User: The target is a DUF1540 domain-containing protein from Eubacteriales, and the binder is a nanobody of 124 residues. Both are numbered sequentially along the chains shown, so the nanobody numbers follow no antibody scheme.
Target sequence: MANTNLKCSAHNCGYNNSGDCYAGGINVDGKNATTTSSTVCSSFIDKANGEFTNTSSSENCVCTENIKCEAYNCKYNENESCNADQVKINANNASCETFCSK
Starting nanobody: QVQLQESGGGLVQAGESLRLSCAASGGTSSLHIMGWFRQAPGKEREFVASIILRVGLTYAMDFVKGRFTISRDNSKNTLYLQMNSLKPEDTAVYYCAAQTNYYPPNRPENYDYWGQGTQVTVSS

Co-folded model of the target and the binder:
Amino acid sequence: MANTNLKCSAHNCGYNNSGDCYAGGINVDGKNATTTSSTVCSSFIDKANGEFTNTSSSENCVCTENIKCEAYNCKYNENESCNADQVKINANNASCETFCSK
Amino acid sequence: QVQLQESGGGLVQAGESLRLSCAASGGTSSLHIMGWFRQAPGKEREFVASIILRVGLTYAMDFVKGRFTISRDNSKNTLYLQMNSLKPEDTAVYYCAAQTNYYPPNRPENYDYWGQGTQVTVSS
Repeated sequence: MANTNLKCSAHNCGYNNSGDCYAGGINVDGKNATTTSSTVCSSFIDKANGEFTNTSSSENCVCTENIKCEAYNCKYNENESCNADQVKINANNASCETFCSK
Repeated sequence: QVQLQESGGGLVQAGESLRLSCAASGGTSSLHIMGWFRQAPGKEREFVASIILRVGLTYAMDFVKGRFTISRDNSKNTLYLQMNSLKPEDTAVYYCAAQTNYYPPNRPENYDYWGQGTQVTVSS
């Protein structure tokens, strides 16, 4: 795979499994962000009263090509896609640690 | 413009099964998550189940556990809800919905497109 992996420290998210994200894709908000703390993974879902099922395995990990990013001030943002080699979501507010201002 | 059309509703007796279908048309390549919601008279629209189209991950609420199964055909243009062991409390209008984002699937405000609904009535 030529694309990087998404790593996520928000272990309370329903899609998180040992730091990998199994959502198939994520949205990152932060239209006016100038720092990481103003970004957020808006796909976050608290571990809830439902059940997730998945017939696929590791191929369901989110890659950077499956990130829809509205942090337009990030240098890795290209037409709402992410072209960073690796993306990391932190535990505090599910913010994008890879954010880098243009 | 994406359009969603449900079918398969009807009147059934408790314990019976129904399969709902949702045919999606229009710009369906932009869709990432599809789901089923239901609304009983006098109640708010309630999330039932969803599927992430790229990877086939499903999420279903505990109140339908073991009874309802969400699925899709290979083209990913038709969504199904197989409803088994139906109970009178499952009586509602069932809505198909789709979103172009990866927002949490259990909130109706996250969905961009909605069908007109199909009535399911379960008599005791």
Where does the nanobody sit?

Reply: It sits mostly on target loops. CDR2 reaches Tyr15, the Tyr22 to Gly24 stretch, Asn60 and the segment from Ile45 to Thr53. CDR3 lies along Gly24 to Asn27, Ser42 to Ile45 and Lys68. Just after CDR2, the binder's Ala60 and Asp62 pair backbone to backbone with the target's Glu51 and Asn49, and its Lys65 forms a salt bridge with Glu51. Every structure here is modelled, and every verdict on binding comes from a computed estimate of the interface, not a measurement.

User: Take the starting nanobody as the baseline. How would Y102G/N106L, both in CDR3, change the interaction with the target?

Reply: Tyr102 lies against the target's Gly24, Gly25 and Ile26, and its backbone hydrogen-bonds to Asn27 and Ser43. Asn106 only grazes Ile45. The pair is predicted to weaken the interaction greatly, so the baseline stays. Gly102 keeps the backbone hydrogen bonds but has no side chain to cover the glycines and Ile26, which probably costs more than new contacts from His32 return. Leu106 still only grazes Ile45.

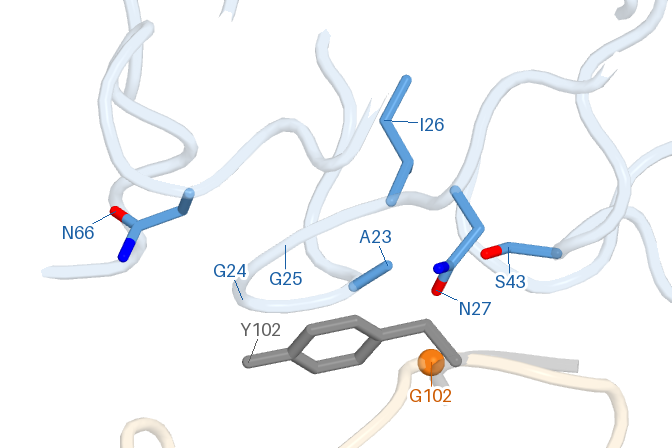
Y102G, with the old side chain in gray, the new residue in orange and target residues including Gly24, Gly25 and Ile26 in blue. Throughout, dashed lines are the polar contacts of just the one model drawn; a bond that most other predictions lack is treated as absent in the text.

User: If the L57I/Y59H variant were made, would it lose its grip on the target?

Reply: In CDR2, Leu57 packs against Tyr15 and Phe52 of the target, and Tyr59 covers Ile45, Gly50, Glu51 and Phe52. The predicted grip stays about the same, and the baseline is kept. Ile57 holds Tyr15 and swaps Phe52 for Tyr22 and Thr55. His59 touches less surface but hydrogen-bonds to the backbone of Asn49, a polar gain that may offset the lost packing.

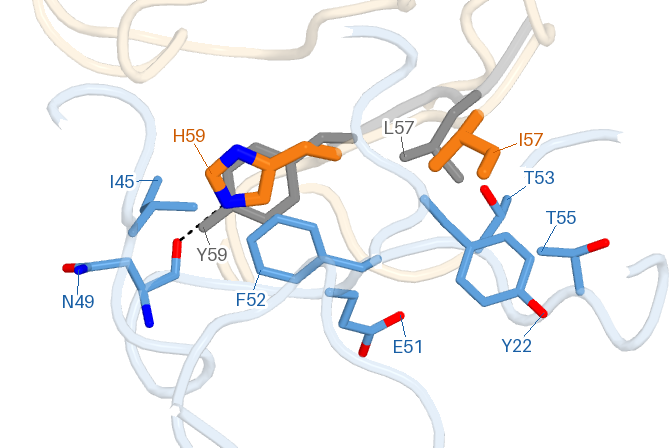
Y59H and L57I beside target residues including Tyr22, Asn49 and Phe52.

User: Is G56N/Y102L a gain-of-affinity substitution pair?

Reply: Gly56, in CDR2, has no steady contact with the target, while Tyr102 has the contacts already described. No, predicted affinity is about unchanged, so the baseline stays. Asn56 only brushes Thr53 and Asn54. Leu102 packs on Gly25 alone but keeps both backbone hydrogen bonds. A bulky hydrophobic side chain may be enough at 102, even without an aromatic ring.

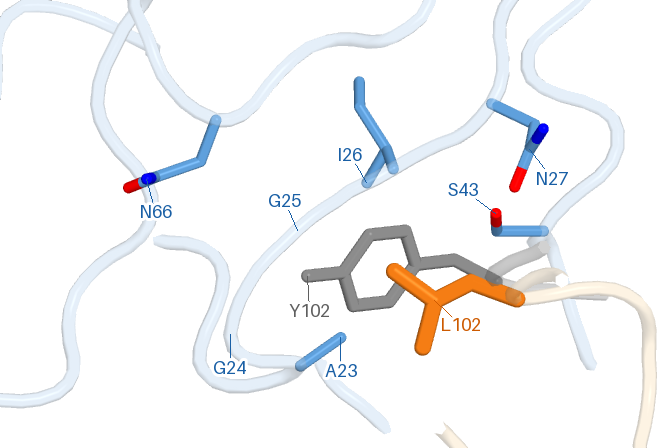
Y102L beside target residues including Gly25, Ile26 and Asn27.

User: Estimate whether Y102R/Y103T improves, impairs or maintains binding.

Reply: Tyr102 covers the glycines and Ile26, and its CDR3 neighbor Tyr103 packs on the target's Asn27 and Ser42. The design is predicted to impair binding badly, and it is not carried forward. Arg102 still lies on Gly25 and Ile26 but loses the backbone link to Asn27. Thr103 merely grazes Ser42, and Asn101 lets go of Asn27. The smaller Thr103 probably covers too little, though the two substitutions can't be separated.

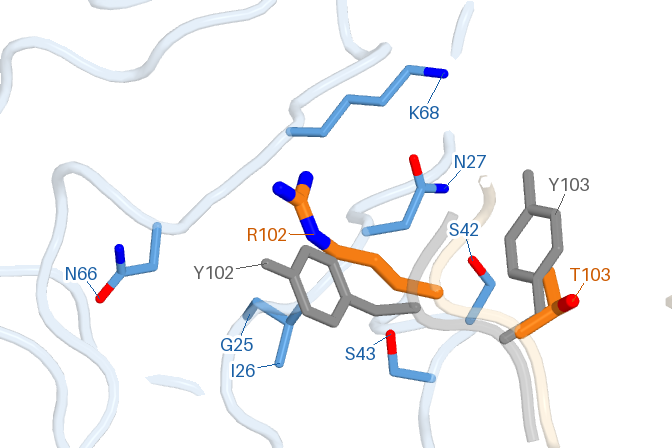
Y102R and Y103T beside target residues including Gly25, Asn27 and Ser42.

User: For binding to the target, is Y59H/P104K an upgrade or a downgrade?

Reply: Tyr59 packs on Ile45, Gly50, Glu51 and Phe52, and Pro104, in CDR3, packs on the target's Ser43. The prediction calls this an upgrade, and the design becomes the new baseline. His59 keeps most of that packing and hydrogen-bonds to the backbone of Asn49. Lys104 pairs backbone to backbone with Ser42, reaches the backbone of Phe44 with its side chain, and packs on Phe44 and Ile45. Since Y59H was also present in a design that came out level, the added contacts of Lys104 are the likelier source of the gain, though it was not tested alone.

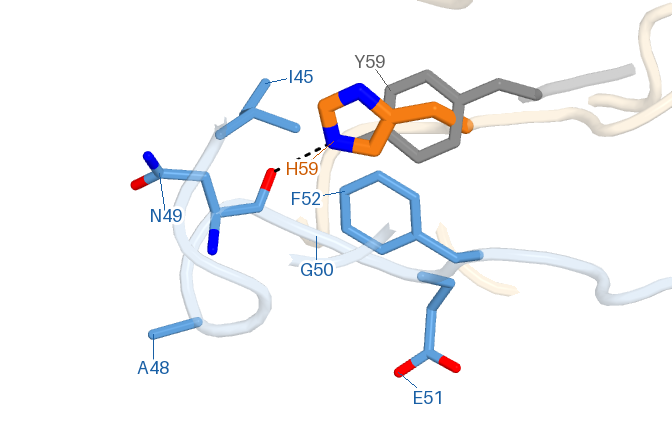
Y59H beside target residues including Ile45, Asn49 and Phe52.

User: From this new baseline, does L57F/Y102S reduce the binder's affinity for the target?

Reply: Leu57 now packs on Tyr15 and Tyr22, and Tyr102 keeps its place over Gly24, Gly25 and Ile26. Yes, predicted affinity drops sharply, and the baseline stands. The model does not settle on a dependable arrangement for this design, so new contacts can't be read. Ser102 is small and polar, a poor substitute for a large aromatic residue, but Phe57 may share the blame.

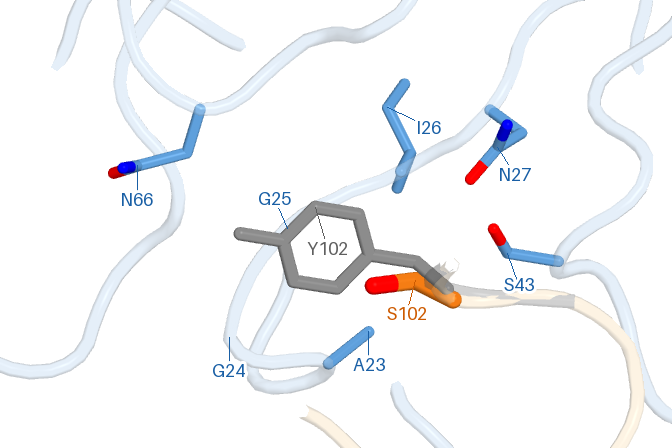
Y102S laid onto the earlier design's pose, beside target residues including Gly24, Gly25 and Ile26.

User: How would H59L/Y102L/Y103H change the interaction?

Reply: His59 packs on Ile45, Asn49, Gly50 and Phe52 and bonds to the backbone of Asn49. Tyr102 covers the glycines and Ile26, and Tyr103 touches Asn27 and Ser42. The triple substitution likely wouldn't change the predicted interaction much, and the baseline is kept. Leu59 keeps the packing on Ile45, Gly50 and Phe52 but can't make the side-chain hydrogen bond. Leu102 still covers Gly25 and Ile26, and His103 packs on Asn27 and hydrogen-bonds to Ser42. Retained packing probably balances the lost polar contacts.

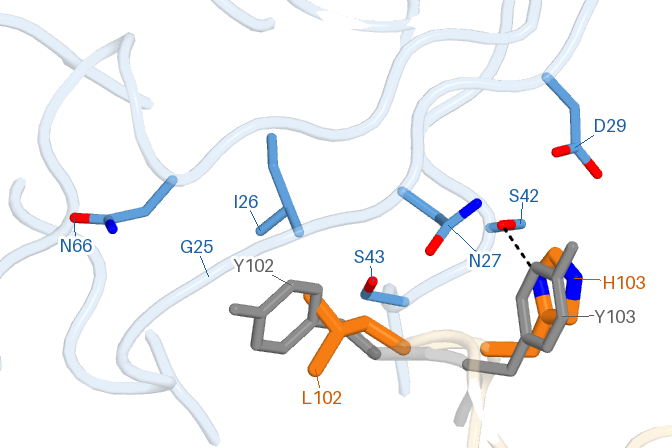
Y102L and Y103H beside target residues including Ile26, Asn27 and Ser42.

User: Would a V55A/P105N variant lose its grip?

Reply: Val55, in CDR2, packs on the target's Asn60, and Pro105, in CDR3, packs on Ile45. Yes, the grip is predicted to loosen greatly, so the baseline remains. Ala55 still meets Asn60, and Asn105 still meets Ile45 while adding a backbone pairing with Ser42. Elsewhere in CDR3, Thr100 and Asn101 lose their hydrogen bonds to Lys68, and Asn101 also loses one to Asn27. Those losses may explain part of the drop, but not which substitution caused it.

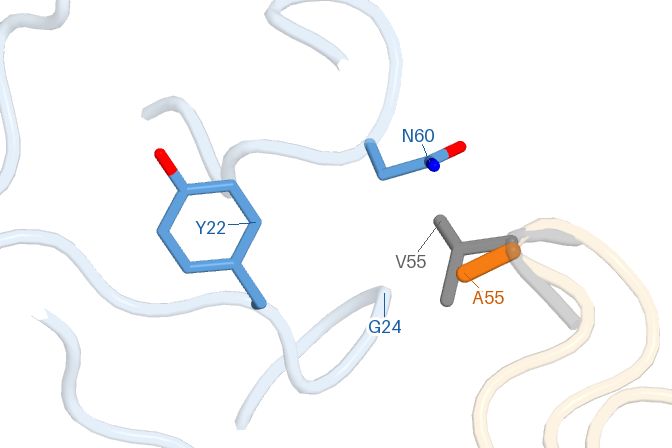
V55A beside the target's Tyr22, Gly24 and Asn60.

User: Is R54K/V55A/L57I, all in CDR2, a gain-of-affinity combination?

Reply: Arg54 packs on Gly24 and hydrogen-bonds to the backbone of Gly24 and Asn60. Val55 packs on Asn60, and Leu57 on Tyr15 and Tyr22. Yes, affinity is predicted to improve, and this design is the new baseline. The local contacts don't explain why: Lys54 only grazes Gly24, Asn60 and Asn66, Ala55 keeps Asn60, and Ile57 keeps Tyr15 alone. Pro105 does gain contact with Tyr15, which may help. V55A is evidently tolerated in this setting.

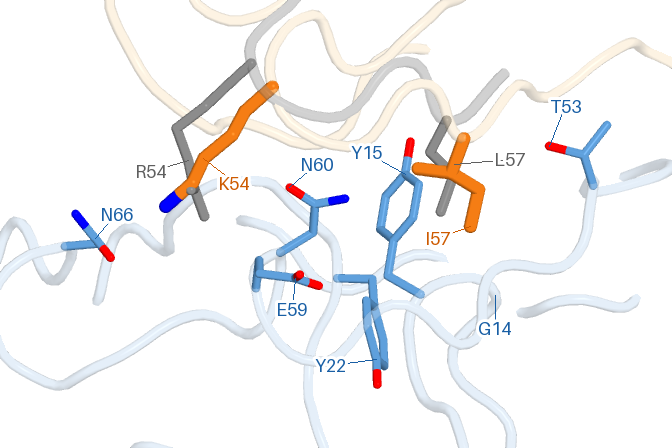
L57I and R54K beside target residues including Tyr15, Tyr22 and Asn60.

User: Estimate what A55Q/P105I does to binding: improve, impair or maintain?

Reply: Ala55 packs on Asn60, while Pro105 touches both Tyr15 and Ile45. Binding is likely to be impaired, by a large predicted margin, and the baseline stays. Gln55 gains hydrogen bonds to the backbone of Gly24 and Asn60, yet Ile105 loses Tyr15. The salt bridge between the binder's Lys65 and the target's Glu51 also disappears, a loss of charge pairing that could contribute.

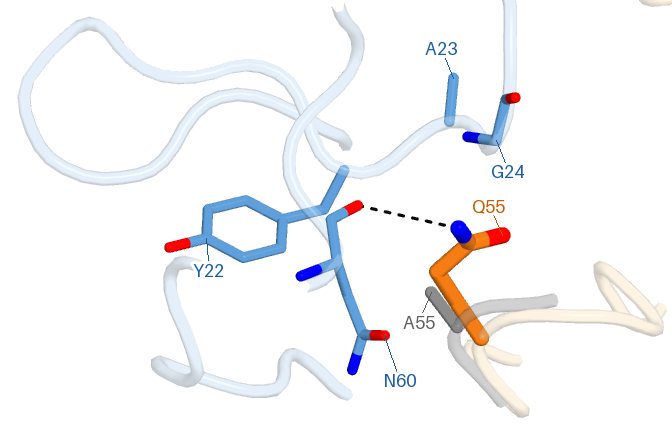
A55Q beside the target's Tyr22, Ala23, Gly24 and Asn60.

User: Is N101L/Y102D an upgrade or a downgrade?

Reply: Asn101 packs on Asn27 and hydrogen-bonds to Lys68. Tyr102 covers Gly24, Gly25 and Ile26 and now touches Lys68 too. It is a steep downgrade by prediction, and the baseline is unchanged. No dependable placement emerges, so its contacts stay unknown. Asp102 brings charge where Tyr102 offered an aromatic surface, and Leu101 can't replace the polar side chain of Asn101. Either could be at fault.

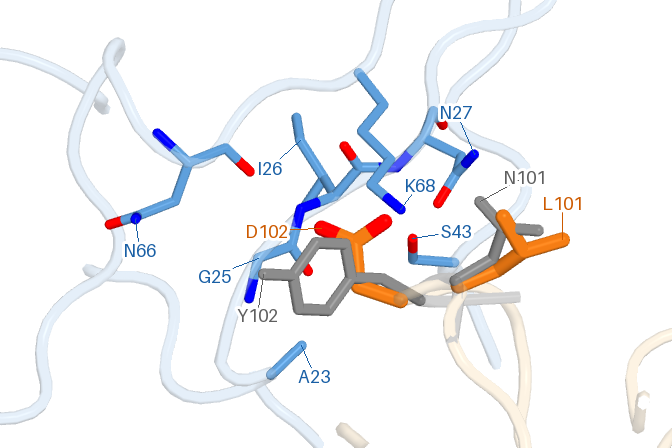
Y102D and N101L laid onto the earlier design's pose, beside target residues including Ile26, Asn27 and Lys68.

User: Does T100R/Y102P reduce the binder's affinity?

Reply: Thr100 makes a backbone hydrogen bond to Lys68, next to Tyr102 and its broad packing. Yes, affinity is predicted to fall far, and the baseline holds. Arg100 has no steady contact, and Asn101 loses its own bond to Lys68. Pro102 still packs on Gly25, Ile26 and Asn27 but bonds only to Ser43 through its backbone. Placing a positive arginine near the positive Lys68 may be unfavorable, though Y102P could matter as much.

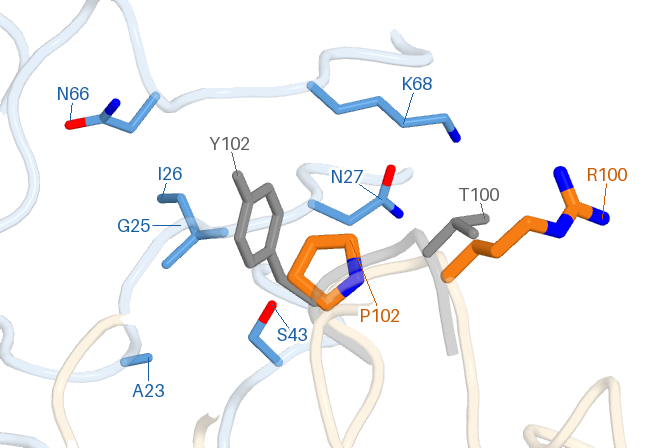
Y102P and T100R beside target residues including Gly25, Asn27 and Lys68.

User: How would I33A/Y103H change the interaction?

Reply: Ile33, in CDR1, has no steady contact with the target, and Tyr103 packs on Asn27 and Ser42. The pair is predicted to strengthen the interaction, giving a new baseline. Ala33 still makes no steady contact. His103 keeps Asn27 and hydrogen-bonds to Ser42. Nearby, His32 now packs on Gly24 and bonds to the backbone of Ala23, while Thr100 and Asn101 lose their bonds to Lys68. The new polar contacts of the two histidines may outweigh those losses, but the substitutions' shares can't be divided.

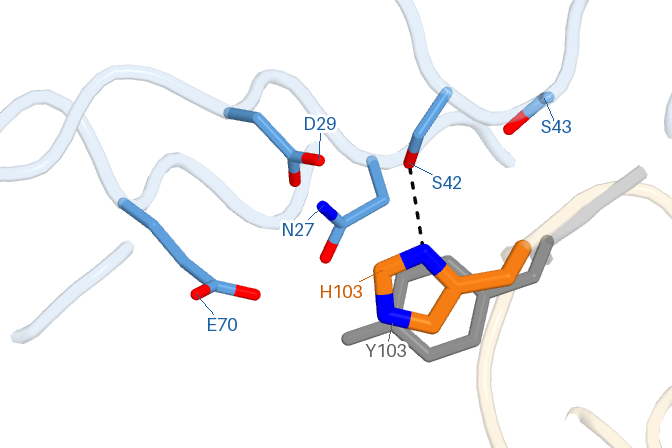
Y103H beside target residues including Asn27, Ser42 and Glu70.

User: If S50H/P105Y were made on that baseline, would the grip loosen?

Reply: Ser50, in CDR2, grazes Tyr15, and Pro105 packs on Tyr15 and Ile45. Yes, the predicted grip loosens greatly, and the baseline is retained. His50 gains a hydrogen bond to Tyr15, but Tyr105 reaches only Ile45. His32 loses Ala23, His103 loses its bond to Ser42, and Lys104 loses its backbone pairing there. The much larger side chains may disturb these neighbors.

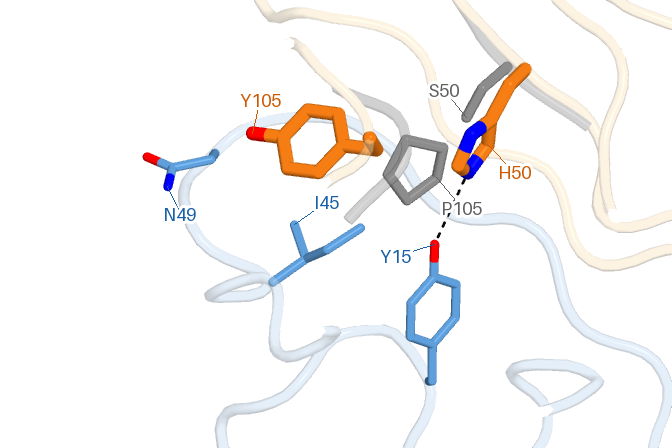
P105Y and S50H beside the target's Tyr15, Ile45 and Asn49.

User: Is I52L/I57N/T58W, all in CDR2, a gain-of-affinity set?

Reply: Ile52 packs on Tyr15 and Ala23, Ile57 on Tyr15 and Tyr22, and Thr58 pairs backbone to backbone with Thr53. No, the set is predicted to reduce affinity severely, so the baseline stays. Leu52 loses Tyr15. Asn57 trades its packing for hydrogen bonds to Tyr22, Thr55 and Asn60, while Trp58 keeps the backbone pairing and packs on Thr53. Losing hydrophobic contact with the tyrosines is a plausible cause, but no single substitution is isolated.

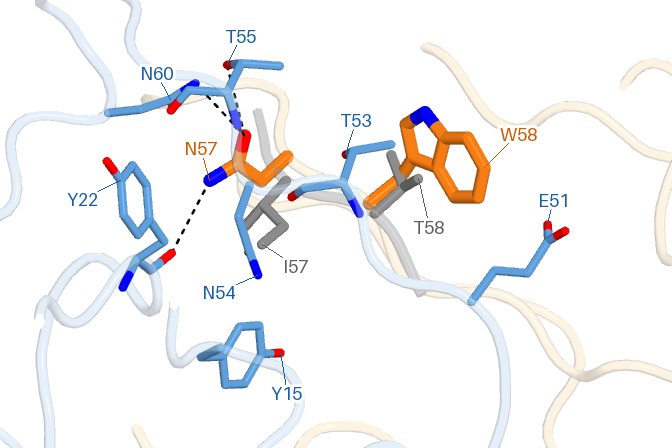
I57N and T58W beside target residues including Tyr15, Tyr22 and Thr53.

User: Estimate the effect of T58M/Y102D/P105L on binding.

Reply: Thr58 pairs with Thr53, Tyr102 spans Gly25, Ile26, Asn27 and Lys68, and Pro105 bridges Tyr15 and Ile45. The design likely impairs binding, with a large predicted loss, and is dropped. The modelled complex is too uncertain to yield contacts. A charged Asp102 in place of the aromatic ring is a reasonable suspect, alongside the other two changes.

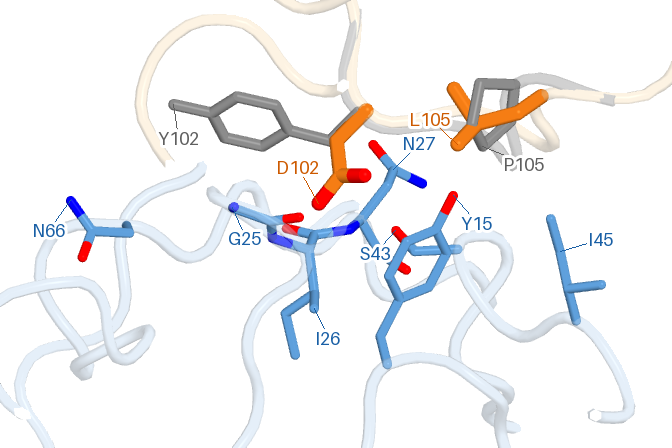
Y102D and P105L laid onto the earlier design's pose, beside target residues including Tyr15, Ile26 and Ile45.

User: Is H32I/P105M an upgrade or a downgrade?

Reply: His32, in CDR1, packs on Gly24 and hydrogen-bonds to the backbone of Ala23; Pro105 touches Tyr15 and Ile45. The prediction is a marked downgrade, and the baseline stays. Again there is no trustworthy pose to read. Ile32 can't make the side-chain hydrogen bond of His32, which may matter, but P105M is equally open to suspicion.

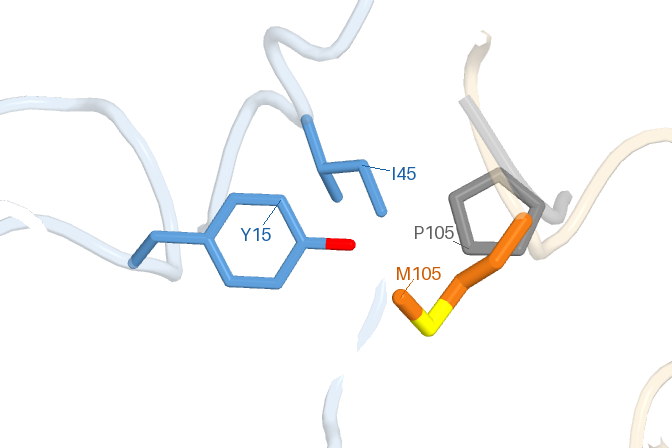
P105M beside the target's Tyr15 and Ile45.

User: Does I52F/G56N reduce affinity?

Reply: Ile52 packs on Tyr15 and Ala23, and Gly56 grazes Thr53. Yes, affinity is predicted to drop heavily, so the baseline is kept. Phe52 touches the same two residues, and Asn56 brushes Thr53, Thr55 and Ser56. These contacts don't explain the fall. G56N was part of an earlier design that came out level, so the bulkier Phe52 draws more suspicion, without proof.

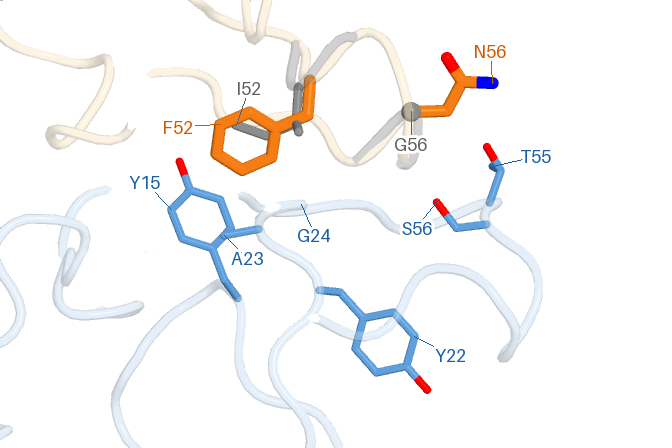
I52F and G56N beside target residues including Tyr15, Ala23 and Thr55.

User: Which design is best overall, then?

Reply: The baseline set by I33A/Y103H. It also carries R54K, V55A, L57I, Y59H and P104K, and it is predicted to bind far better than the starting nanobody.
Final nanobody: QVQLQESGGGLVQAGESLRLSCAASGGTSSLHAMGWFRQAPGKEREFVASIILKAGITHAMDFVKGRFTISRDNSKNTLYLQMNSLKPEDTAVYYCAAQTNYHKPNRPENYDYWGQGTQVTVSS

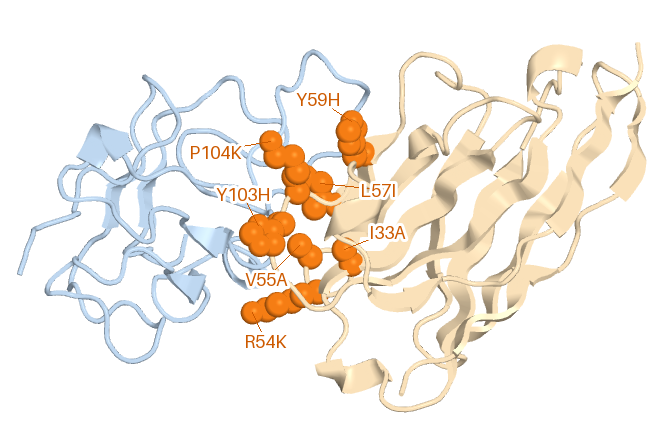
The whole final complex, with the target in pale blue, the binder in pale orange and the side chains that differ from the start as orange spheres.

User: What does this target want from a binder?

Reply: The predictions favor a large hydrophobic side chain at 102, over Gly25 and Ile26. Tyrosine stays in the best design and leucine holds level, while every design with glycine, serine, arginine, aspartate or proline there falls far behind. Only the glycine case comes close to isolating the position. At 103, histidine suits the polar patch of Asn27 and Ser42.

Keep Pro105 against Tyr15 and Ile45: all five replacements appear in much weaker designs, though always with other changes. Lys104 beside it is favored for its contacts with Ser42, Phe44 and Ile45.

In CDR2, keep Ile52 and a branched hydrophobic residue, leucine or isoleucine, at 57, facing Tyr15 and its neighbors. Position 59 is forgiving: tyrosine, histidine and leucine all serve. Small Ala55 is accepted beside Asn60. Thr58 is best left alone, since both designs that changed it did badly, as did the one that replaced His32.

Avoid charge or lost bulk at 102, and be wary of changes at 100 and 101 near Lys68. Those last warnings come from combined substitutions, so they are cautions, not settled rules.